Interviewer: The target is a fungal rhodanese domain-containing protein: MSSITIATLPRMNRDALSALLLSTSSSPNDVAVVDVRDSDHVGGHIHSSTWVPSSTLDVRMPELIRILKDKPKVVFHCALSQQRGPSAALRYVRERESALGAEESQKQQVYVLEGGFVEWQEKYGKDTRLTEAYAEDIWREY

The starting design is a 64-residue minibinder: EKEKAEKNVAIFIRAIMAIYKRTGNSEGDKEEAYEIIREEVLDSYPDVYSTEEIEELIKKYAKQ

The predicted pose of the binder on its target:
């Protein structure tokens, strides 16, 4: 693998992620969601997501690589998924390869959730199987 | 594409302001909320919005 960039990082839309989260019968722990929102980690979060504020990522990266070691798929997101989510995913991919080697690294597919939590909550915020601690009143638009 | 960005930014601004109203209501808390908005929007759309345009978006969508 020559190089991966923010532009070449795979994206996953909210419908694909929801299907993975609901498909527990195929394989438990098939996907992990990493939420890198900072002070804006508000109004709910994707079911079973791991909260790693982007400001803490440099310190917490070794732990994150360890706890996600055997996940076939990992999905990163922030509020809007335009910069912090993609940047976190890129650093994770590069540092995982450095820590575990290329052969082990290619066993895991890493994605960015398109549209971040803002787009996720529009469709799946009220579905308690998919979203935890949803505060509908802060997201509602007339 | 800019229309989609503004839609998502508007939703984000309104959500942050709603939390500010629930947890605090001082001018200091309001300014903290604005700074959260400025940082995320600038980080997310560095080539779409200038700092002046971000202030206009805050003014437009935070008044509710």
């Amino acid at each position: 693998m020559s190089s991966i960039t923010i532009a070449t990082l795979p994206r996953m839309n909210r419908d694909a992620l929801s299907a993975l989260l609901l498909s527990t019968s195929s394989s438990p722990n098939d996907v992990a969601v990493v939420d890198v929102r900072d002070s804006d980690h508000v109004g709910g979060h994707i079911h079973s997501s791991t909260w790693v504020p982007s400001s803490t990522l440099d310190v917490r990266m070794p732990e994150l690589i360890r706890i996600l070691k055997d996940k076939p798929k990992v999905v990163f997101h922030c509020a809007l998924s335009q910069q912090r989510g993609p940047s976190a995913a890129l650093r994770y991919v590069r540092e995982r390869e450095s820590a575990l080697g290329a052969e082990e690294s290619q066993k895991q597919q890493v994605y960015v959730l398109e549209g971040g939590f803002v787009e996720w909550q529009e469709k799946y915020g009220k579905d308690t199987r998919l979203t935890e601690a949803y505060a509908e009143d802060i997201w509602r638009e007339y | 594409e800019k229309e989609k960005a503004e839609k998502n930014v508007a939703i984000f601004i309104r959500a942050i302001m709603a939390i500010y109203k629930r947890t605090g209501n001082s001018e200091g808390d309001k300014e903290e909320a604005y700074e959260i908005i400025r940082e995320e929007v600038l980080d997310s759309y560095p080539d779409v919005y200038s700092t002046e345009e971000i202030e206009e978006l805050i003014k437009k969508y935070a008044k509710q």

Where do they meet?

Designer: The binder's first helix lies against the target's Val118, Ile138 and Trp139, flanked by salt bridges to Glu119, Glu122 and Asp137. Its second helix meets the target's loops around Asp40 and Leu80, along with Arg84. All structures and outcomes here are computed estimates, not measurements.

Interviewer: Could A15E, E39D, E40L and S44G together boost binding?

Designer: No, they likely reduce it sharply. No reliable bound arrangement emerges. The binder's original Ala15 sits against the target's Ile138 and Trp139, and its Glu40 pairs with the target's Arg84. Burying a charge or losing that pair could hurt, but neither is isolated here.

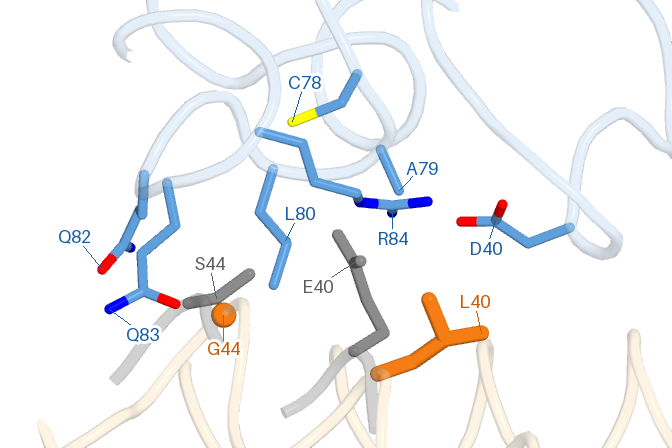
E40L and S44G near the target's Asp40, Leu80 and Arg84, with old side chains gray, new ones orange and target residues blue. Here and below, any dashes link polar atoms that lie close in one sampled model; the description keeps to bonds found in a majority of the models.

Interviewer: Estimate whether A15I with D43K improves, impairs or maintains binding.

Designer: It likely impairs binding, and the binder's placement is uncertain. Isoleucine may crowd the target's Ile138 and Trp139, or lysine may be repelled by its Arg84.

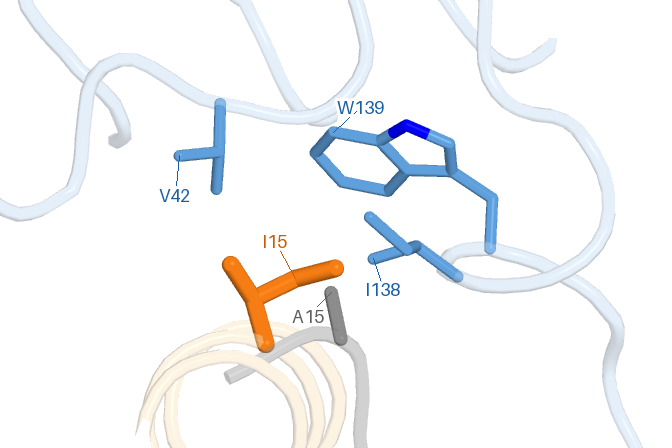
A15I beside the target's Val42, Ile138 and Trp139.

Interviewer: Would R14H strengthen the binder's grip?

Designer: No, predicted binding stays roughly where it was. The binder's Arg14 only grazes the target's Ile138 and Glu141, and histidine still grazes Ile138, so little is lost or gained.

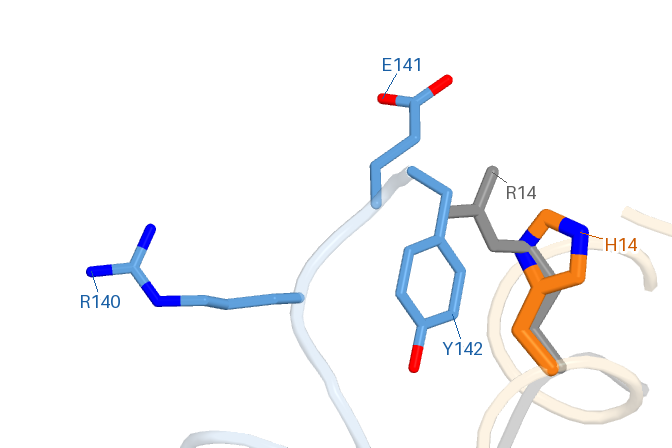
R14H near the target's Arg140, Glu141 and Tyr142.

Interviewer: Say what E40Q with D43H does to the interaction.

Designer: Nothing notable; the modelled interaction holds. Glutamine hydrogen-bonds to the target's Arg84 in place of the salt bridge and removes a negative charge beside the target's Asp40, effects that may cancel. The binder's His43 stays peripheral, while its Ser44 loses contact with the target's Leu80.

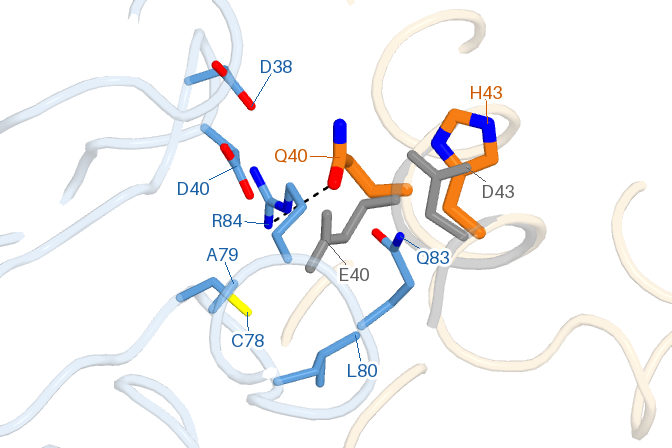
E40Q and D43H near the target's Asp40, Gln83 and Arg84.

Interviewer: What is your best estimate for E40M: stronger, weaker or preserved binding?

Designer: Weaker, by this estimate, with no dependable bound structure. Methionine cannot replace glutamate's salt bridge to the target's Arg84, which suggests this spot prefers a polar partner. The starting design remains the current lead.

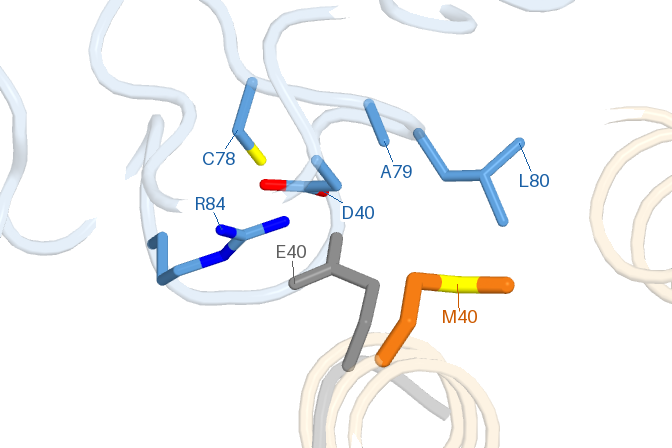
E40M beside the target's Asp40, Leu80 and Arg84.

Interviewer: Could I11T, F12Y, E40N and S44E boost affinity?

Designer: Yes, they likely do, and this becomes the current lead. The binder's Glu44 takes over the salt bridge to the target's Arg84 and hydrogen-bonds to the backbone of Gln82, Gln83 and Arg84, where serine only rested against the loop. Backbone amides are natural partners for a carboxylate.

The binder's Tyr12 and Asn40 both hydrogen-bond to the target's Asp40, which previously faced a plain ring and a like charge. The binder's Thr11 keeps isoleucine's contacts with the target's Val118 and Trp139, though not Glu122. No single change can claim the gain.

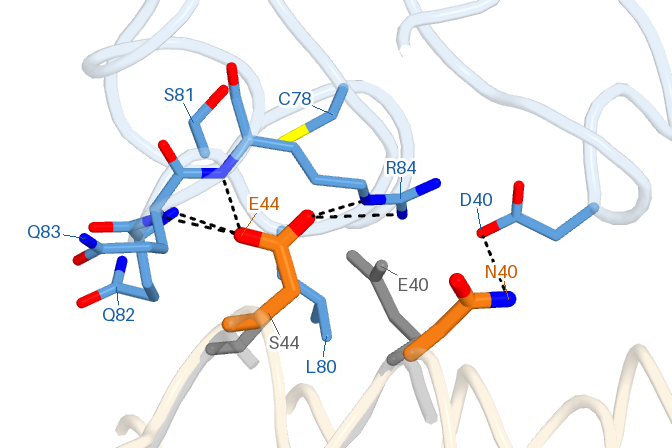
S44E and E40N with the target's Asp40, Gln82, Gln83 and Arg84.

Interviewer: Does N8Y improve, impair or maintain binding?

Designer: It likely impairs it. Like asparagine, tyrosine touches the target's Val118 and hydrogen-bonds to Glu119. However, the binder's Lys4 loses its salt bridge to that glutamate, perhaps displaced by the ring. A new hydrogen bond from the binder's Asn40 to the target's Arg84 apparently fails to compensate.

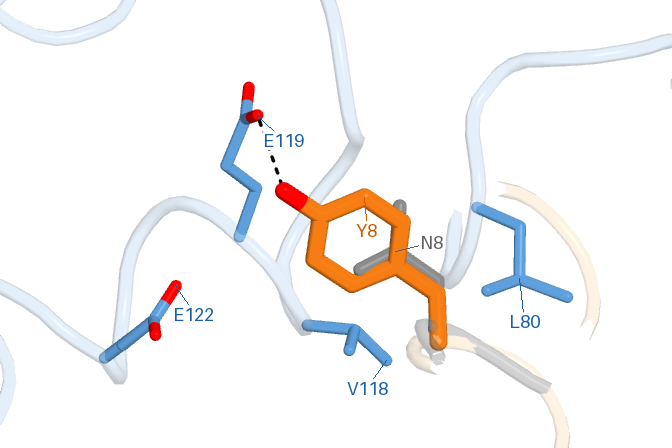
N8Y near the target's Val118, Glu119 and Glu122.

Interviewer: Would A15M, I16Y and I36H strengthen the grip?

Designer: No, they are predicted to weaken it. Methionine reaches the target's Val42 and tyrosine adds a hydrogen bond to its Ser39, but histidine largely gives up isoleucine's contact with that serine. The binder's Tyr12 also leaves the target's Val118, and its Glu44 loses the bond to the target's Arg84 backbone. The added bulk may shift the helices.

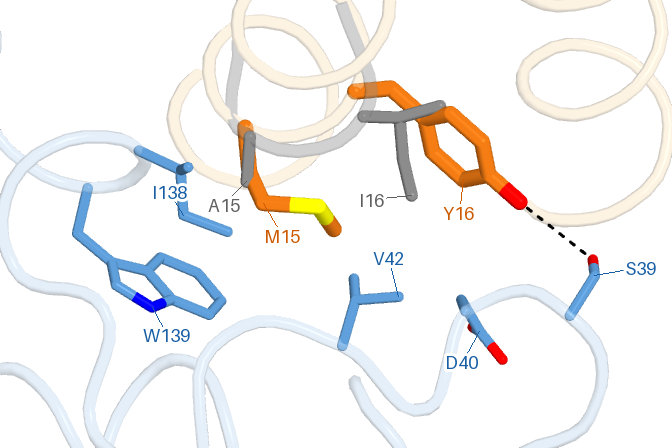
A15M and I16Y among the target's Ser39, Asp40, Val42 and Trp139.

Interviewer: What does K2R do to the interaction?

Designer: Nothing notable; it is expected to hold. Neither side chain makes lasting contact with the target, and the charge is unchanged. The current lead keeps Lys2.

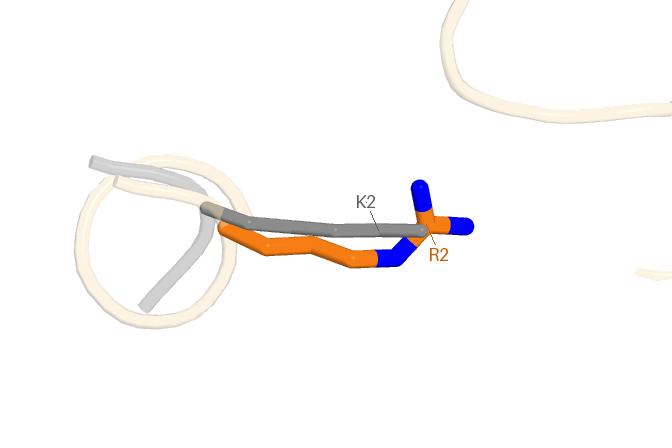
K2R, with no target residue near enough to draw.

Interviewer: What is your best estimate for I19Y with R22K?

Designer: Stronger binding, by this estimate, and both carry forward. Tyrosine lies against the target's Val42 and Ile138, as isoleucine did. Lysine keeps arginine's salt bridge to the target's Asp137 and also nestles against it. A closer fit is plausible, but such similar contacts explain little.

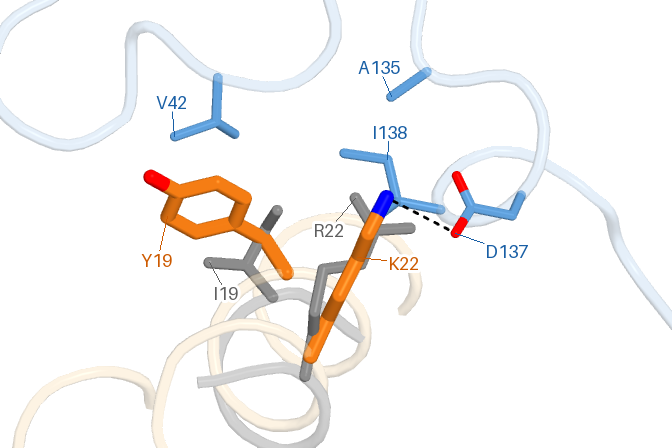
R22K and I19Y beside the target's Val42, Asp137 and Ile138.

Interviewer: Could N8G with N40R boost binding?

Designer: No, they likely reduce it. Glycine gives up asparagine's packing and hydrogen bond at the target's Glu119, and the binder's Lys4 loses its salt bridge there. Arginine pairs with the target's Asp38, but drops the hydrogen bond to its Asp40 and brings positive charge beside its Arg84. The binder's Glu44 also loses a backbone bond. Either change could be responsible.

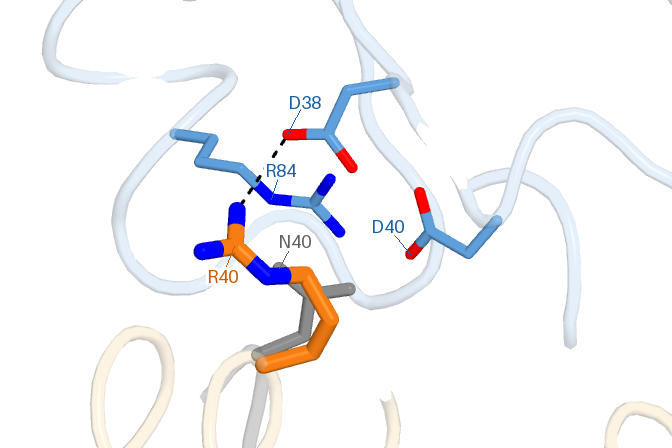
N40R among the target's Asp38, Asp40 and Arg84.

Interviewer: Estimate whether R14Y improves, impairs or maintains binding.

Designer: It likely improves binding, and joins the current lead. Arginine's salt bridge to the target's Glu141 gives way to a ring resting against Ile138, Trp139, Arg140 and Tyr142. That target tyrosine also gains contacts with the binder's Lys7, Ala10 and Tyr61. This change stands alone, suggesting that broad aromatic packing is worth more here than the charge pair.

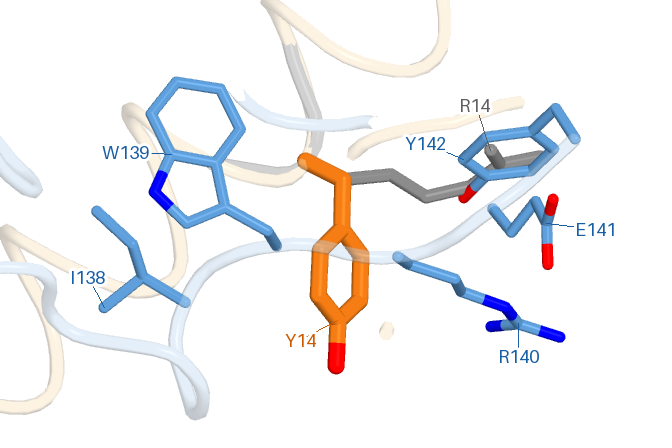
R14Y with the target's Ile138, Trp139, Glu141 and Tyr142.

Interviewer: Would Y14R with Y49F strengthen the grip?

Designer: No, the predicted grip weakens. Arginine recovers its bridge to the target's Glu141, but the cluster around the target's Tyr142 disappears. Binder position 49 has no lasting target contact either way, so losing Tyr14 is the probable cause.

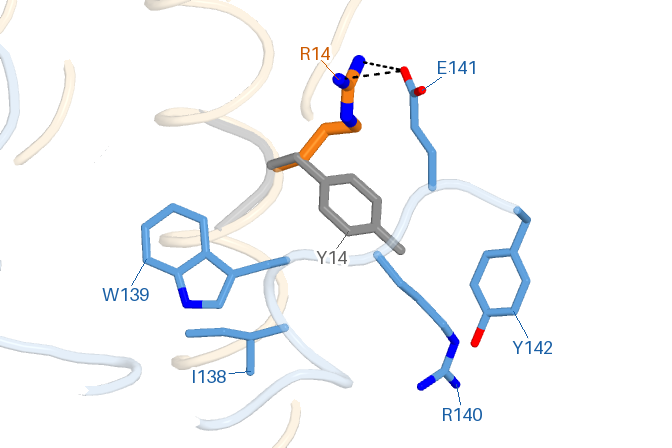
Y14R with the target's Trp139, Glu141 and Tyr142.

Interviewer: Say what A15Y does to the interaction.

Designer: It greatly loosens the modelled interaction. Tyrosine hydrogen-bonds to the backbone of the target's Asp40, yet the binder's Tyr14 loses the target's Ile138 and Trp139. Alanine fits against those same residues, so its small size probably lets the helix sit close.

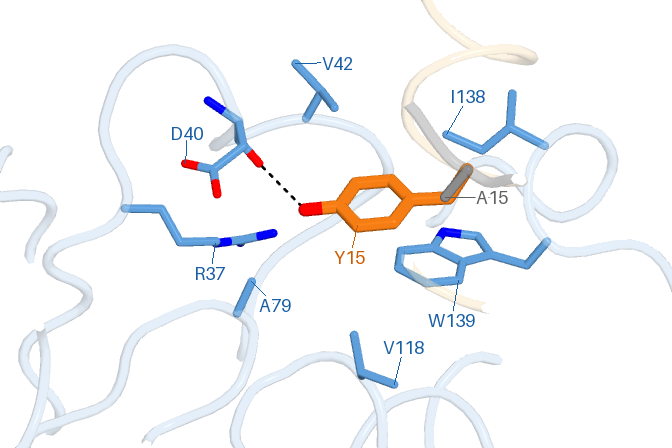
A15Y among the target's Asp40, Val42, Ile138 and Trp139.

Interviewer: By your best estimate, does I36V strengthen, weaken or preserve binding?

Designer: It weakens it, by this estimate. Valine is one carbon smaller and only brushes the target's Ser39, where isoleucine rests. The binder's Tyr14 also loses the target's Tyr142, hinting that this small contact helps seat the whole binder.

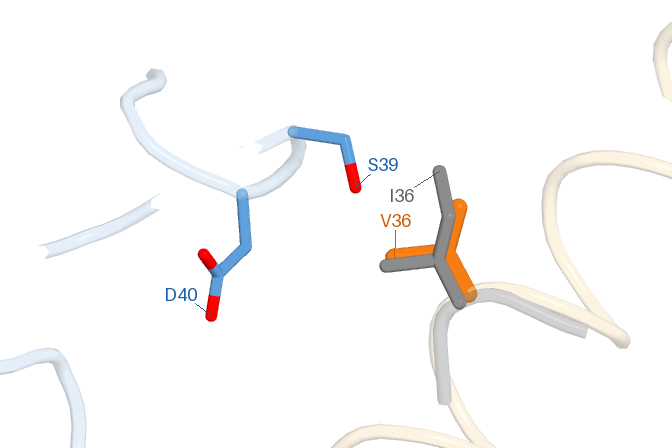
I36V beside the target's Ser39 and Asp40.

Interviewer: Could E39K, D43I and A62G boost affinity?

Designer: Yes, they likely do, and all carry forward. Lysine forms a salt bridge with the target's Asp38, where glutamate had no stable partner, and the binder's Asn40 gains contact with the target's Arg84. The binder's Ile43 stays marginal and its Gly62 makes no lasting contact. The charge pair is a plausible explanation, though this trial does not isolate it.

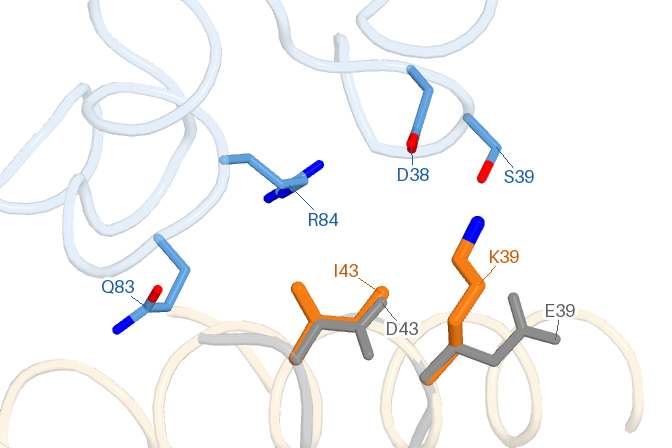
D43I and E39K near the target's Asp38, Gln83 and Arg84.

Interviewer: Do V9M, A10L, A18F and N40T improve, impair or maintain binding?

Designer: They likely impair it severely. Threonine loses asparagine's hydrogen bond to the target's Asp40, and leucine loses alanine's contact with the target's Tyr142. Methionine stays peripheral. Phenylalanine reaches the target's Asp137, but the binder's Tyr14 comes away from the target's Ile138, Trp139 and Arg140. Larger neighbours may dislodge that ring, although the effects cannot be separated.

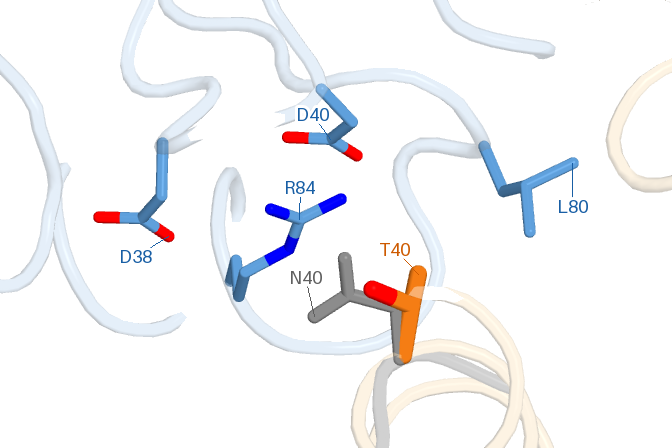
N40T near the target's Asp40, Leu80 and Arg84.

Interviewer: Would E55D with K63N strengthen the grip?

Designer: No, computed binding stays about level. Neither binder position engages the target before or after, and neither change is kept.

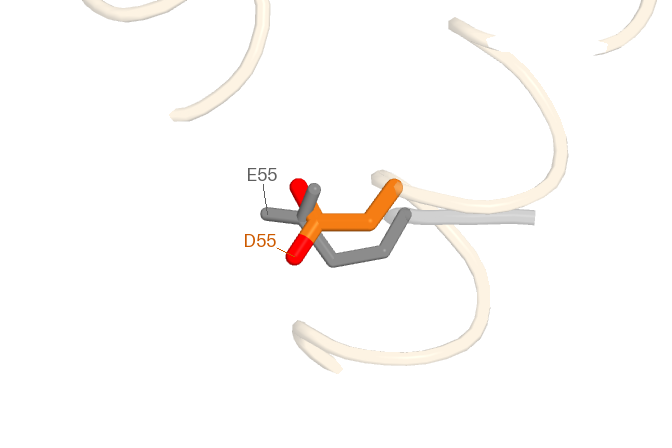
E55D, with no target residue close enough to show.

Interviewer: Which design comes out best overall?

Designer: The one carrying I11T, F12Y, R14Y, I19Y, R22K, E39K, E40N, D43I, S44E and A62G: EKEKAEKNVATYIYAIMAYYKKTGNSEGDKEEAYEIIRKNVLIEYPDVYSTEEIEELIKKYGKQ

It is predicted to bind far better than the start, with a confidently modelled interface.

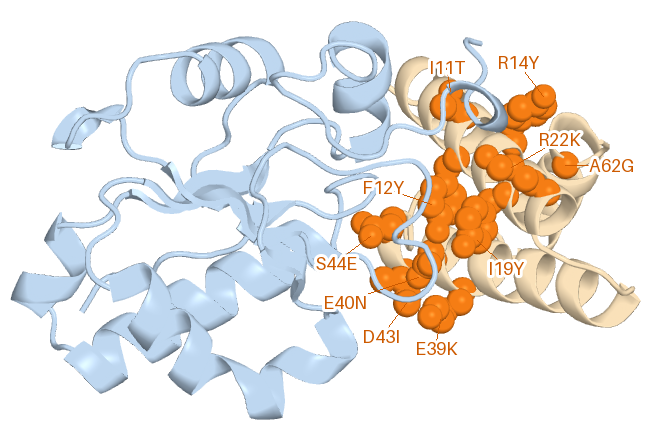
The final complex, with the target pale blue, the binder pale orange and side chains that differ from the start as orange spheres.

Interviewer: What does this target want from a binder?

Designer: On the first helix, the predictions favor tyrosine at position 14, against the target's stretch from Ile138 to Tyr142, with a small alanine at 15. Alanines at 10 and 18 may also suit, on less direct evidence. The binder's Tyr12 offers both packing and a hydrogen bond at the target's Asp40. At the ends, its Lys4 and Asn8 engage the target's Glu119, and its Lys22 pairs with the target's Asp137.

On the second helix, they favor glutamate at 44 for the target's Arg84 and adjoining backbone, asparagine at 40 for the target's Asp40, and lysine at 39 for its Asp38, although each arrives alongside other changes. Isoleucine is preferred to valine at 36.

They disfavor bulk at binder position 15, tyrosine at 8 and hydrophobic side chains at 40. A new hydrogen bond or salt bridge seems a poor trade here when it disturbs the contacts of the binder's Tyr14 or Glu44.